Side-chain substitutions in a minibinder against a response regulator

The target was a response regulator transcription factor from unclassified Candidatus Saccharibacteria, possibly a single domain of that protein.

Target sequence: MRISIIEDDQLISQMYRMKLESEGYDVDIADNGMNGIEMVTQTKPDLIILDYSLPDIDGSAVLREVRRNGSAKTTPVIVLTNMDSEEVAKELSKWNIYDYIVKVDLTPREVIARIKQALADHAKTTDKH

Starting binder sequence: QPRRLEEVFTPEEAEQIKAEAREYAAENGNYLPFMLALARRPGGLENLQAIVEIIDQLDAEAQ

Modelled complex:
Amino acid sequence: MRISIIEDDQLISQMYRMKLESEGYDVDIADNGMNGIEMVTQTKPDLIILDYSLPDIDGSAVLREVRRNGSAKTTPVIVLTNMDSEEVAKELSKWNIYDYIVKVDLTPREVIARIKQALADHAKTTDKH
Amino acid sequence: QPRRLEEVFTPEEAEQIKAEAREYAAENGNYLPFMLALARRPGGLENLQAIVEIIDQLDAEAQ
């Protein structure tokens, strides 16, 4: 399975890459929103980890674009961000996110568990009608 | 070039870091802000593998 990380903080993105690769996932990283959109279009990931705070555009703009252009129309998105805002979480939920995680609220292990659960839940929704 | 835990910290330093991380977590709910502050010190990316190894040890002990 392939996971996209859209995150400008290299310590965070490399830490999650290390942990996810040790679990057997293929990982791609973009350090800004526009490159993140291109990366999702090219790699068609099974899950997207998305920061709201990016240097060029915010995560809501990234999410809207990948949903609207069809590159990730139903792909599970976990927002992982320092932005602790219920208003932002509600805004992003309109575009079908699996979870909104404030970075300091969960340990890396707990975030990995959420990723695994999101992939499992998504497989159920695409299985049968 | 990522450095392993043994290349960055003595065993005594690693145990002290874990003890401080546990104290931080007991007061704040999560060790991660403490561990990331260590990673942001000079040598950040070079030390990141060592810090992730300590995080893995903390997670294993919490089970």
């Amino acid at each position: 399975m392939r996971i996209s990380i859209i995150e400008d903080d290299q310590l965070i993105s490399q830490m999650y890459r290390m942990k996810l690769e040790s679990e057997g996932y293929d990982v791609d990283i973009a350090d800004n929103g526009m490159n993140g959109i291109e990366m999702v279009t090219q790699t068609k990931p099974d899950l997207i980890i998305l920061d709201y705070s990016l240097p060029d555009i915010d995560g809501s703009a990234v999410l809207r674009e990948v949903r609207r252009n069809g590159s990730a129309k139903t792909t599970p998105v976990i927002v992982l961000t320092n932005m602790d805002s219920e208003e932002v979480a509600k805004e992003l939920s309109k575009w079908n996110i699996y979870d909104y995680i404030v970075k300091v609220d969960l340990t890396p292990r707990e975030v990995i568990a959420r990723i695994k659960q999101a992939l499992a839940d998504h497989a159920k929704t695409t299985d049968k009608h | 070039q990522p450095r392993r835990l043994e290349e960055v910290f003595t065993p005594e330093e690693a145990e002290q870091i874990k003890a401080e991380a546990r104290e931080y977590a007991a007061e704040n709910g999560n060790y991660l802000p403490f561990m990331l502050a260590l990673a942001r010190r000079p040598g950040g990316l070079e030390n990141l593998q060592a810090i992730v190894e300590i995080i893995d040890q903390l997670d294993a002990e919490a089970q």

All structures and all changes in binding described here were computed, and none was checked by experiment.

The first variant carried methionine in place of the binder's Asn30 and histidine in place of Leu45, and its predicted binding was much weaker than that of the starting design. Asn30, in a loop, had hydrogen-bonded to the target backbone at Val104 and Leu106, while Leu45, in the third helix, had rested against the target's Gln10 and Leu11. The variant could not be placed reliably on the target. Methionine lacks the amide and histidine is more polar than leucine, so either mutation could have been responsible.

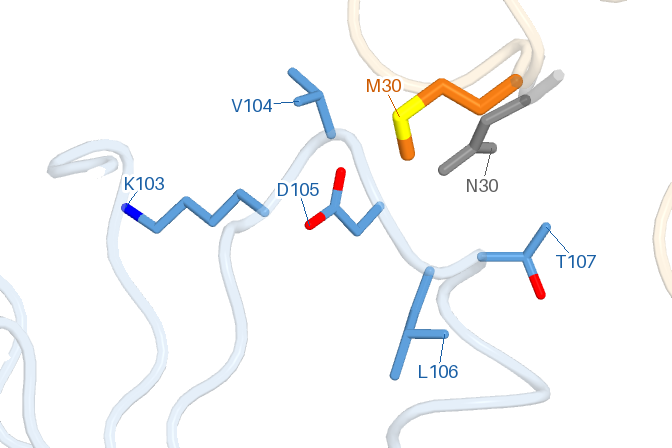
Methionine in place of binder Asn30, near target residues Lys103 to Thr107, with the old side chain in gray, the new one in orange and the target's residues in blue. Each close-up shows one of several predicted models, with close polar atoms joined by dashes; a bond that most other predictions lack is treated as absent in the text.

Aspartate in place of Gln49 scored below the starting design, which remained the incumbent. The glutamine, in the third helix, had only grazed the target's Met18. Aspartate lay more closely against it, and the binder's Asp59 gained a salt bridge to the target's Lys19. These added contacts did not explain the loss, although a charge beside a nonpolar methionine may have been costly.

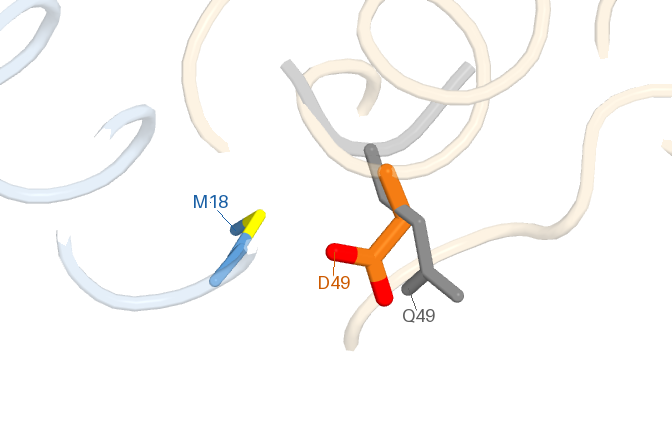
Aspartate in place of binder Gln49, with target Met18.

With aspartate in place of Leu45 as the only mutation, predicted binding was weaker. The leucine had covered the target's Gln10 and Leu11, and no dependable bound arrangement emerged without it. A short, charged side chain is presumably poor cover for Leu11, because it must shed water and receives little in return.

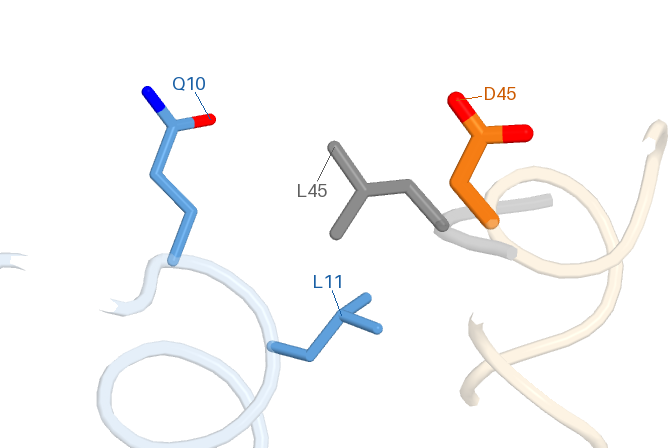
Aspartate in place of binder Leu45, with target Gln10 and Leu11.

Lysine in place of Leu36 was expected to hurt binding severely. This leucine, in the second helix, had made a hydrophobic contact with the target's Ile12, whereas the variant's position on the target was uncertain. The likely cost was bringing a charged amine into a nonpolar part of the interface.

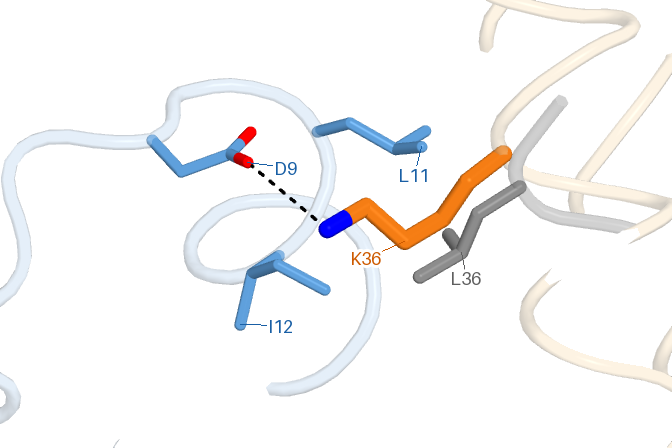
Lysine in place of binder Leu36, with target Asp9, Leu11 and Ile12.

A variant with glutamate in place of Arg40 and arginine in place of Val52 scored far below the incumbent. Arg40, in the second helix, had formed a salt bridge with the target's Asp9 and leaned on Leu11, and Val52, in the third, had met the target's Met15. No trustworthy complex was obtained. Glutamate could have repelled Asp9, and arginine could have crowded Met15, but the two effects could not be separated.

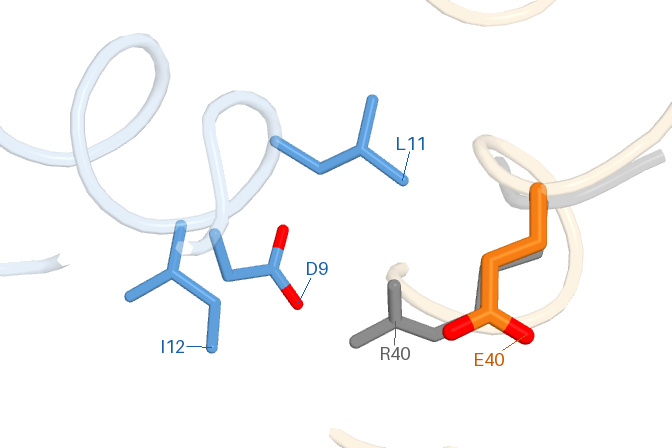
Glutamate in place of binder Arg40, with target Asp9, Leu11 and Ile12.

Phenylalanine in place of Pro2 gave stronger predicted binding, and this variant became the incumbent. The proline, in the N-terminal loop, had made no consistent contact with the target. The phenyl ring reached the target's Met18, and the binder's Gln49 now settled against the same residue. Aromatic rings pair well with the polarizable side chain of methionine, so the gain plausibly came from covering Met18 more fully.

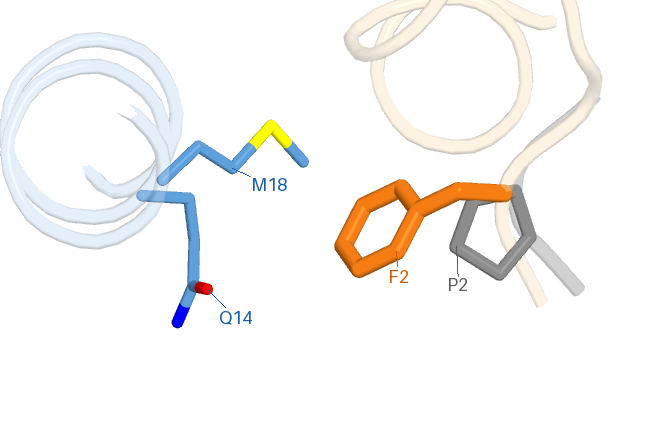
Phenylalanine in place of binder Pro2, with target Gln14 and Met18.

Glutamate in place of Asp56 scored far below the new incumbent. Both acids formed a salt bridge from the third helix to the target's Lys19, so the contacts offered no explanation. The extra methylene may have imposed a less favorable geometry; in any case, preserving the charge was not enough.

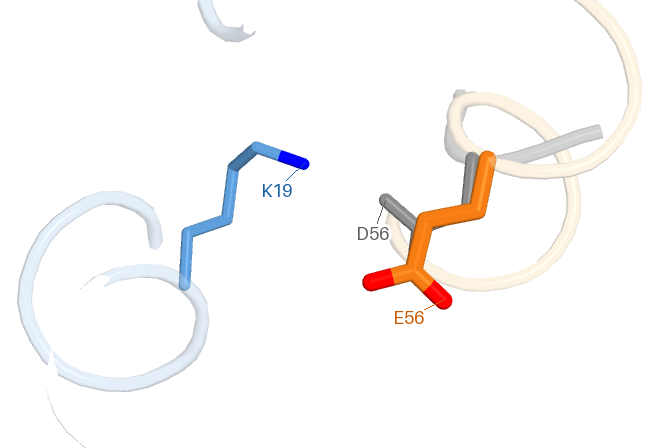
Glutamate in place of binder Asp56, with target Lys19.

Predicted binding was much weaker with threonine in place of Val52. In the incumbent, the valine sat against both Met15 and Met18 of the target, but the variant had no well-defined binding mode. Threonine is nearly the same shape as valine, with a hydroxyl replacing one methyl group, which suggested that the site tolerated polarity poorly. The earlier double mutant with arginine here was consistent with that reading.

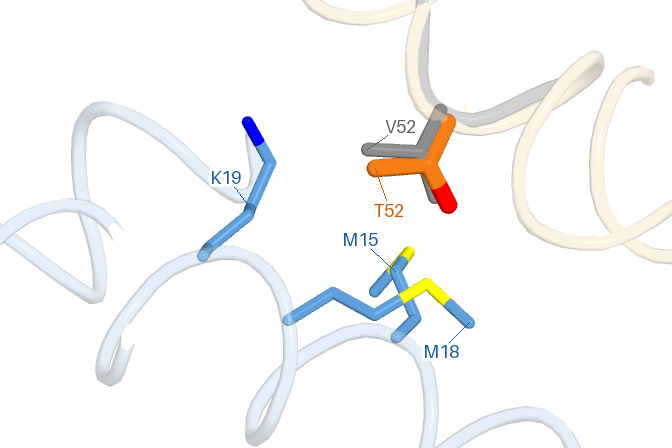
Threonine in place of binder Val52, with target Met15, Met18 and Lys19.

Aspartate in place of Asn30 was expected to hurt considerably. The asparagine had hydrogen-bonded to the backbone of the target's Val104 and touched Thr107, and without it the binder could not be positioned with any certainty. Aspartate has a similar size but is charged and cannot ordinarily donate a hydrogen bond. The target backbone therefore probably required a donor, which the methionine tried earlier also lacked.

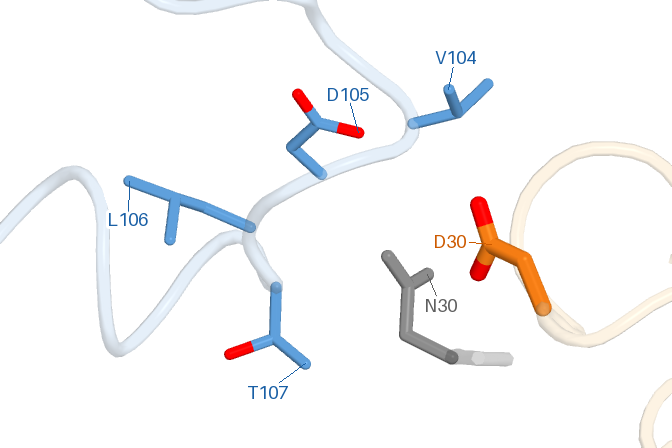
Aspartate in place of binder Asn30, with target residues Val104 to Thr107.

The variant with tyrosine in place of Asp59 also scored far below the incumbent. Asp59, late in the third helix, had lain against the target's Arg109 and hydrogen-bonded to it through the backbone. No reliable complex was modelled with tyrosine. A bulky, neutral ring may have fitted poorly where an acid had complemented the target's positively charged Arg109 and nearby Lys19.

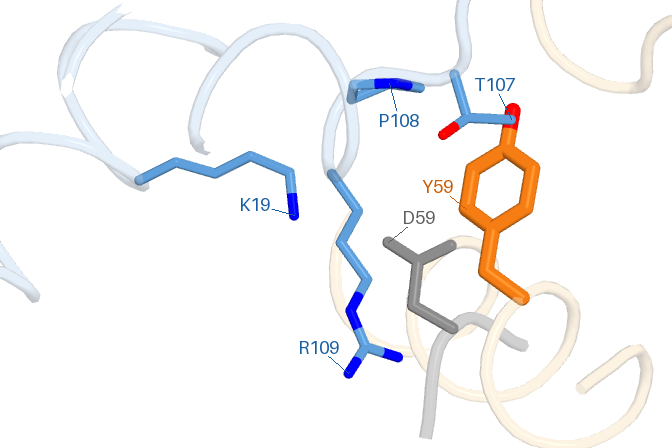
Tyrosine in place of binder Asp59, with target Lys19, Thr107, Pro108 and Arg109.

Aspartate in place of Gln49 was tried again, now alongside Phe2, and predicted binding was much weaker. Here the glutamine had been in full contact with the target's Met18, which the shorter aspartate only brushed. Since aspartate lost ground in both backgrounds, once with more contact and once with less, its charge seemed a likelier common cause than its reach.

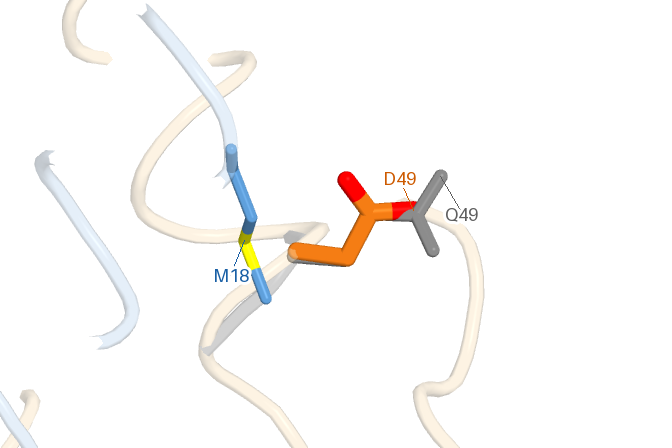
Aspartate in place of binder Gln49, with target Met18.

Arginine in place of Phe2 was expected to hurt substantially. It kept a contact with the target's Met18 and added a salt bridge to Glu21, but the binder's Gln49 no longer met Met18. An exposed ion pair often contributes little because water competes for both partners, and this one apparently could not replace the aromatic cover on the methionine.

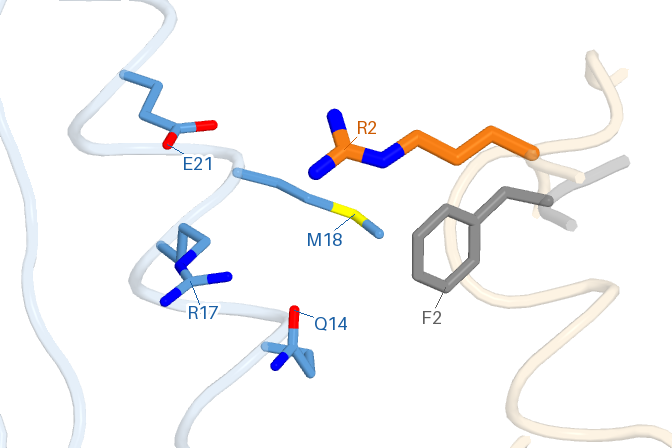
Arginine in place of binder Phe2, with target Gln14, Arg17, Met18 and Glu21.

With leucine in place of Arg40, the design scored far below the incumbent. Leucine retained the contact with the target's Leu11 but could not form the salt bridge to Asp9. This single mutation suggested that the positive charge mattered at position 40, in agreement with the earlier double mutant that carried glutamate there.

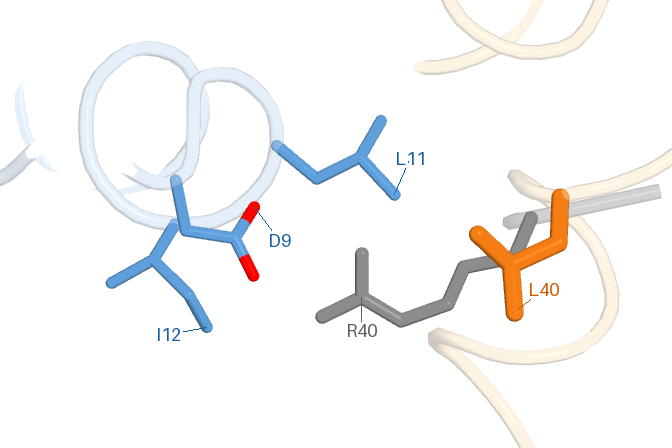
Leucine in place of binder Arg40, with target Asp9, Leu11 and Ile12.

Glutamate in place of Asp59, together with aspartate in place of Gln63, made predicted binding stronger, and both mutations passed into the incumbent. Glu59 kept the earlier interactions with the target's Arg109, added a hydrogen bond to that residue's backbone and formed a salt bridge with Lys19. At the binder's C-terminus, Gln63 had simply rested against Arg109, whereas Asp63 paired with its charge. Two acids seemed well matched to this basic patch, although neither mutation could be credited alone.

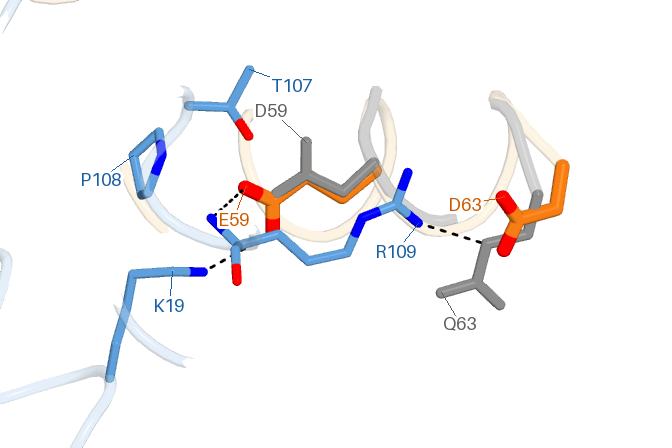
Glutamate in place of binder Asp59 and aspartate in place of Gln63, with target Lys19, Thr107, Pro108 and Arg109.

Methionine in place of Leu48 was expected to help, and it too was carried forward. From the third helix, the leucine had contacted the target's Leu11, Gln14 and Met18; the methionine contacted Leu11 and Met15. The gain thus came without broader contact. An unbranched, flexible side chain may have fitted more comfortably between these two hydrophobic residues.

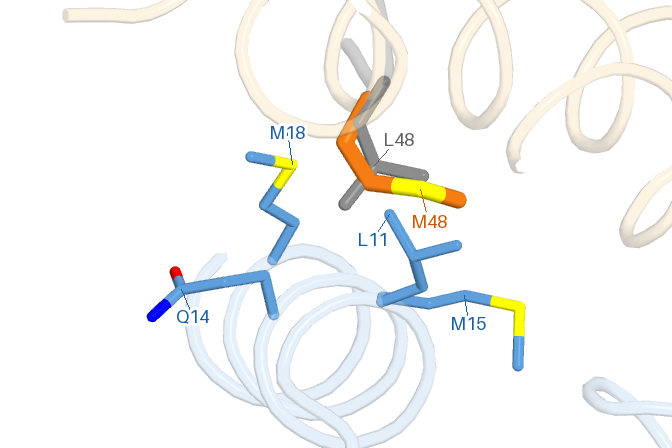
Methionine in place of binder Leu48, with target Leu11, Gln14, Met15 and Met18.

Alanine in place of Leu32 and valine in place of Pro42 left predicted binding about the same, and the incumbent was retained. Leu32, in the second helix, had touched the target's Met15 and Pro108, while alanine reached only Pro108. Neither residue at loop position 42 engaged the target consistently. New contacts from the binder's Ile55 to Met15 and from its Leu36 to Leu11 may have compensated for the smaller side chain.

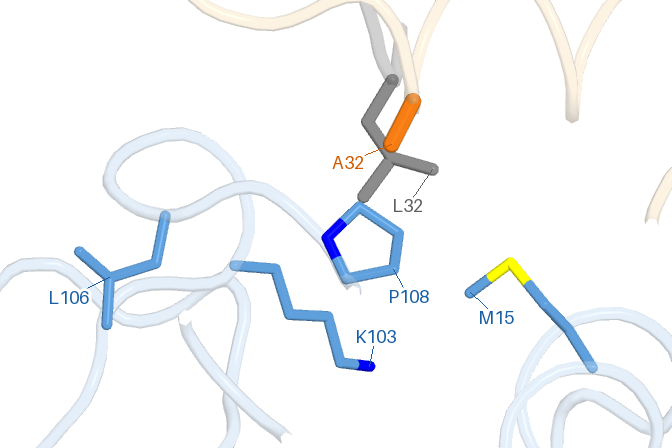
Alanine in place of binder Leu32, with target Met15, Lys103, Leu106 and Pro108.

A variant with glutamine in place of Tyr31 and tyrosine in place of Gly44 scored far below the incumbent. Tyr31, in the second helix, had lain across the target's Thr107 and Pro108, but glutamine made no lasting contact. Tyr44, in the third helix, merely skimmed the target's Leu11, as glycine had, and the binder's Leu45 lost a contact with the target's Gln14. Removing a ring from the proline surface and disturbing the packing near Leu45 were both possible causes.

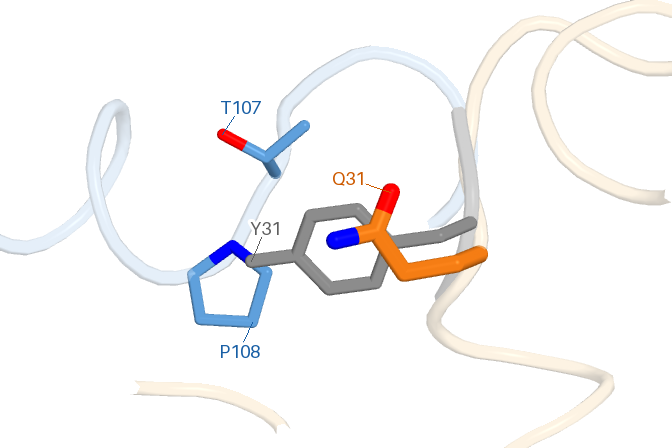
Glutamine in place of binder Tyr31, with target Thr107 and Pro108.

Tyrosine in place of Met48 made predicted binding much weaker. The methionine had fitted against the target's Leu11 and Met15, whereas the variant found no clear position on the target. A site that accepted leucine and favored methionine probably could not accommodate a rigid ring with a polar tip.

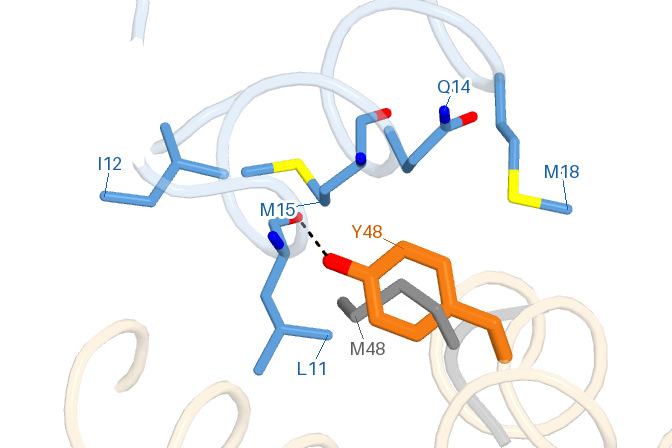
Tyrosine in place of binder Met48, with target Leu11, Ile12, Gln14, Met15 and Met18.

Serine in place of Asn30, combined with glutamine in place of Glu59, was expected to hurt greatly. Asn30 had hydrogen-bonded to the target backbone at Val104 and Leu106, and Glu59 had engaged the target's Lys19 and Arg109. The modelled complex was too uncertain to show what survived. Serine can donate a hydrogen bond but may have been too short, and glutamine cannot form a salt bridge, so either change could account for the loss.

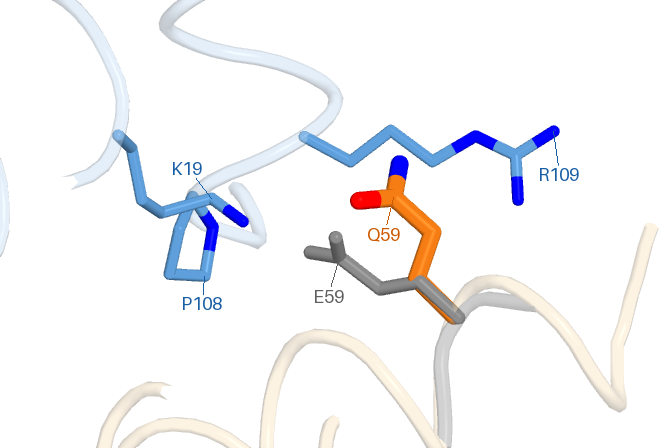
Glutamine in place of binder Glu59, with the variant laid onto the earlier design's pose beside target Lys19, Pro108 and Arg109.

The best design overall carried phenylalanine in place of Pro2, methionine in place of Leu48, glutamate in place of Asp59 and aspartate in place of Gln63. Its predicted binding was much stronger than that of the starting design, and its interface was modelled with confidence.

Final binder sequence: QFRRLEEVFTPEEAEQIKAEAREYAAENGNYLPFMLALARRPGGLENMQAIVEIIDQLEAEAD

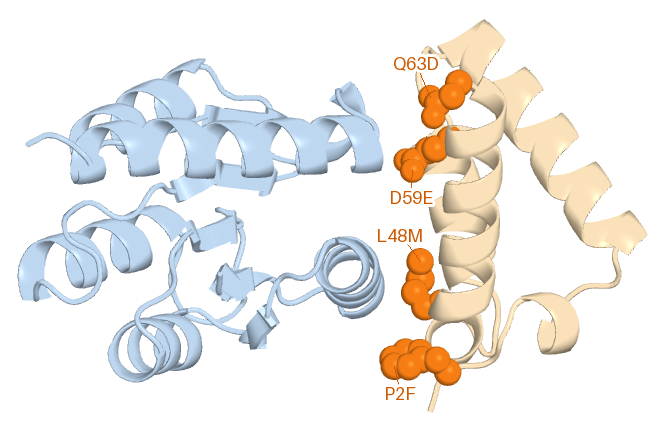
The whole final complex, with the target in pale blue, the binder in pale orange and the side chains that differ from the start as orange spheres.

Taken together, the predictions favored nonpolar cover for the target's Leu11, Ile12, Met15 and Met18. On the binder, this meant leucine at positions 36 and 45, flexible methionine at 48, valine at 52 and phenylalanine at 2, with neutral Gln49 also beside Met18. Around that patch they favored specific polar partners: Arg40 for the target's Asp9, Asp56 for Lys19, Glu59 and Asp63 together for Lys19 and Arg109, and Asn30 for the backbone at Val104 and Leu106. The binder's Tyr31 covered the target's Thr107 and Pro108, although its contribution was never isolated, and position 32 appeared more tolerant.

The predictions disfavored charged or polar groups at the binder's nonpolar positions, an acid at 49, tyrosine at 48 or 59, and loss of the positive charge at 40. Even conservative mutations at 30, 52 and 56 were expected to hurt badly, suggesting that this target required the right length and hydrogen-bonding character as well as the right general class of side chain.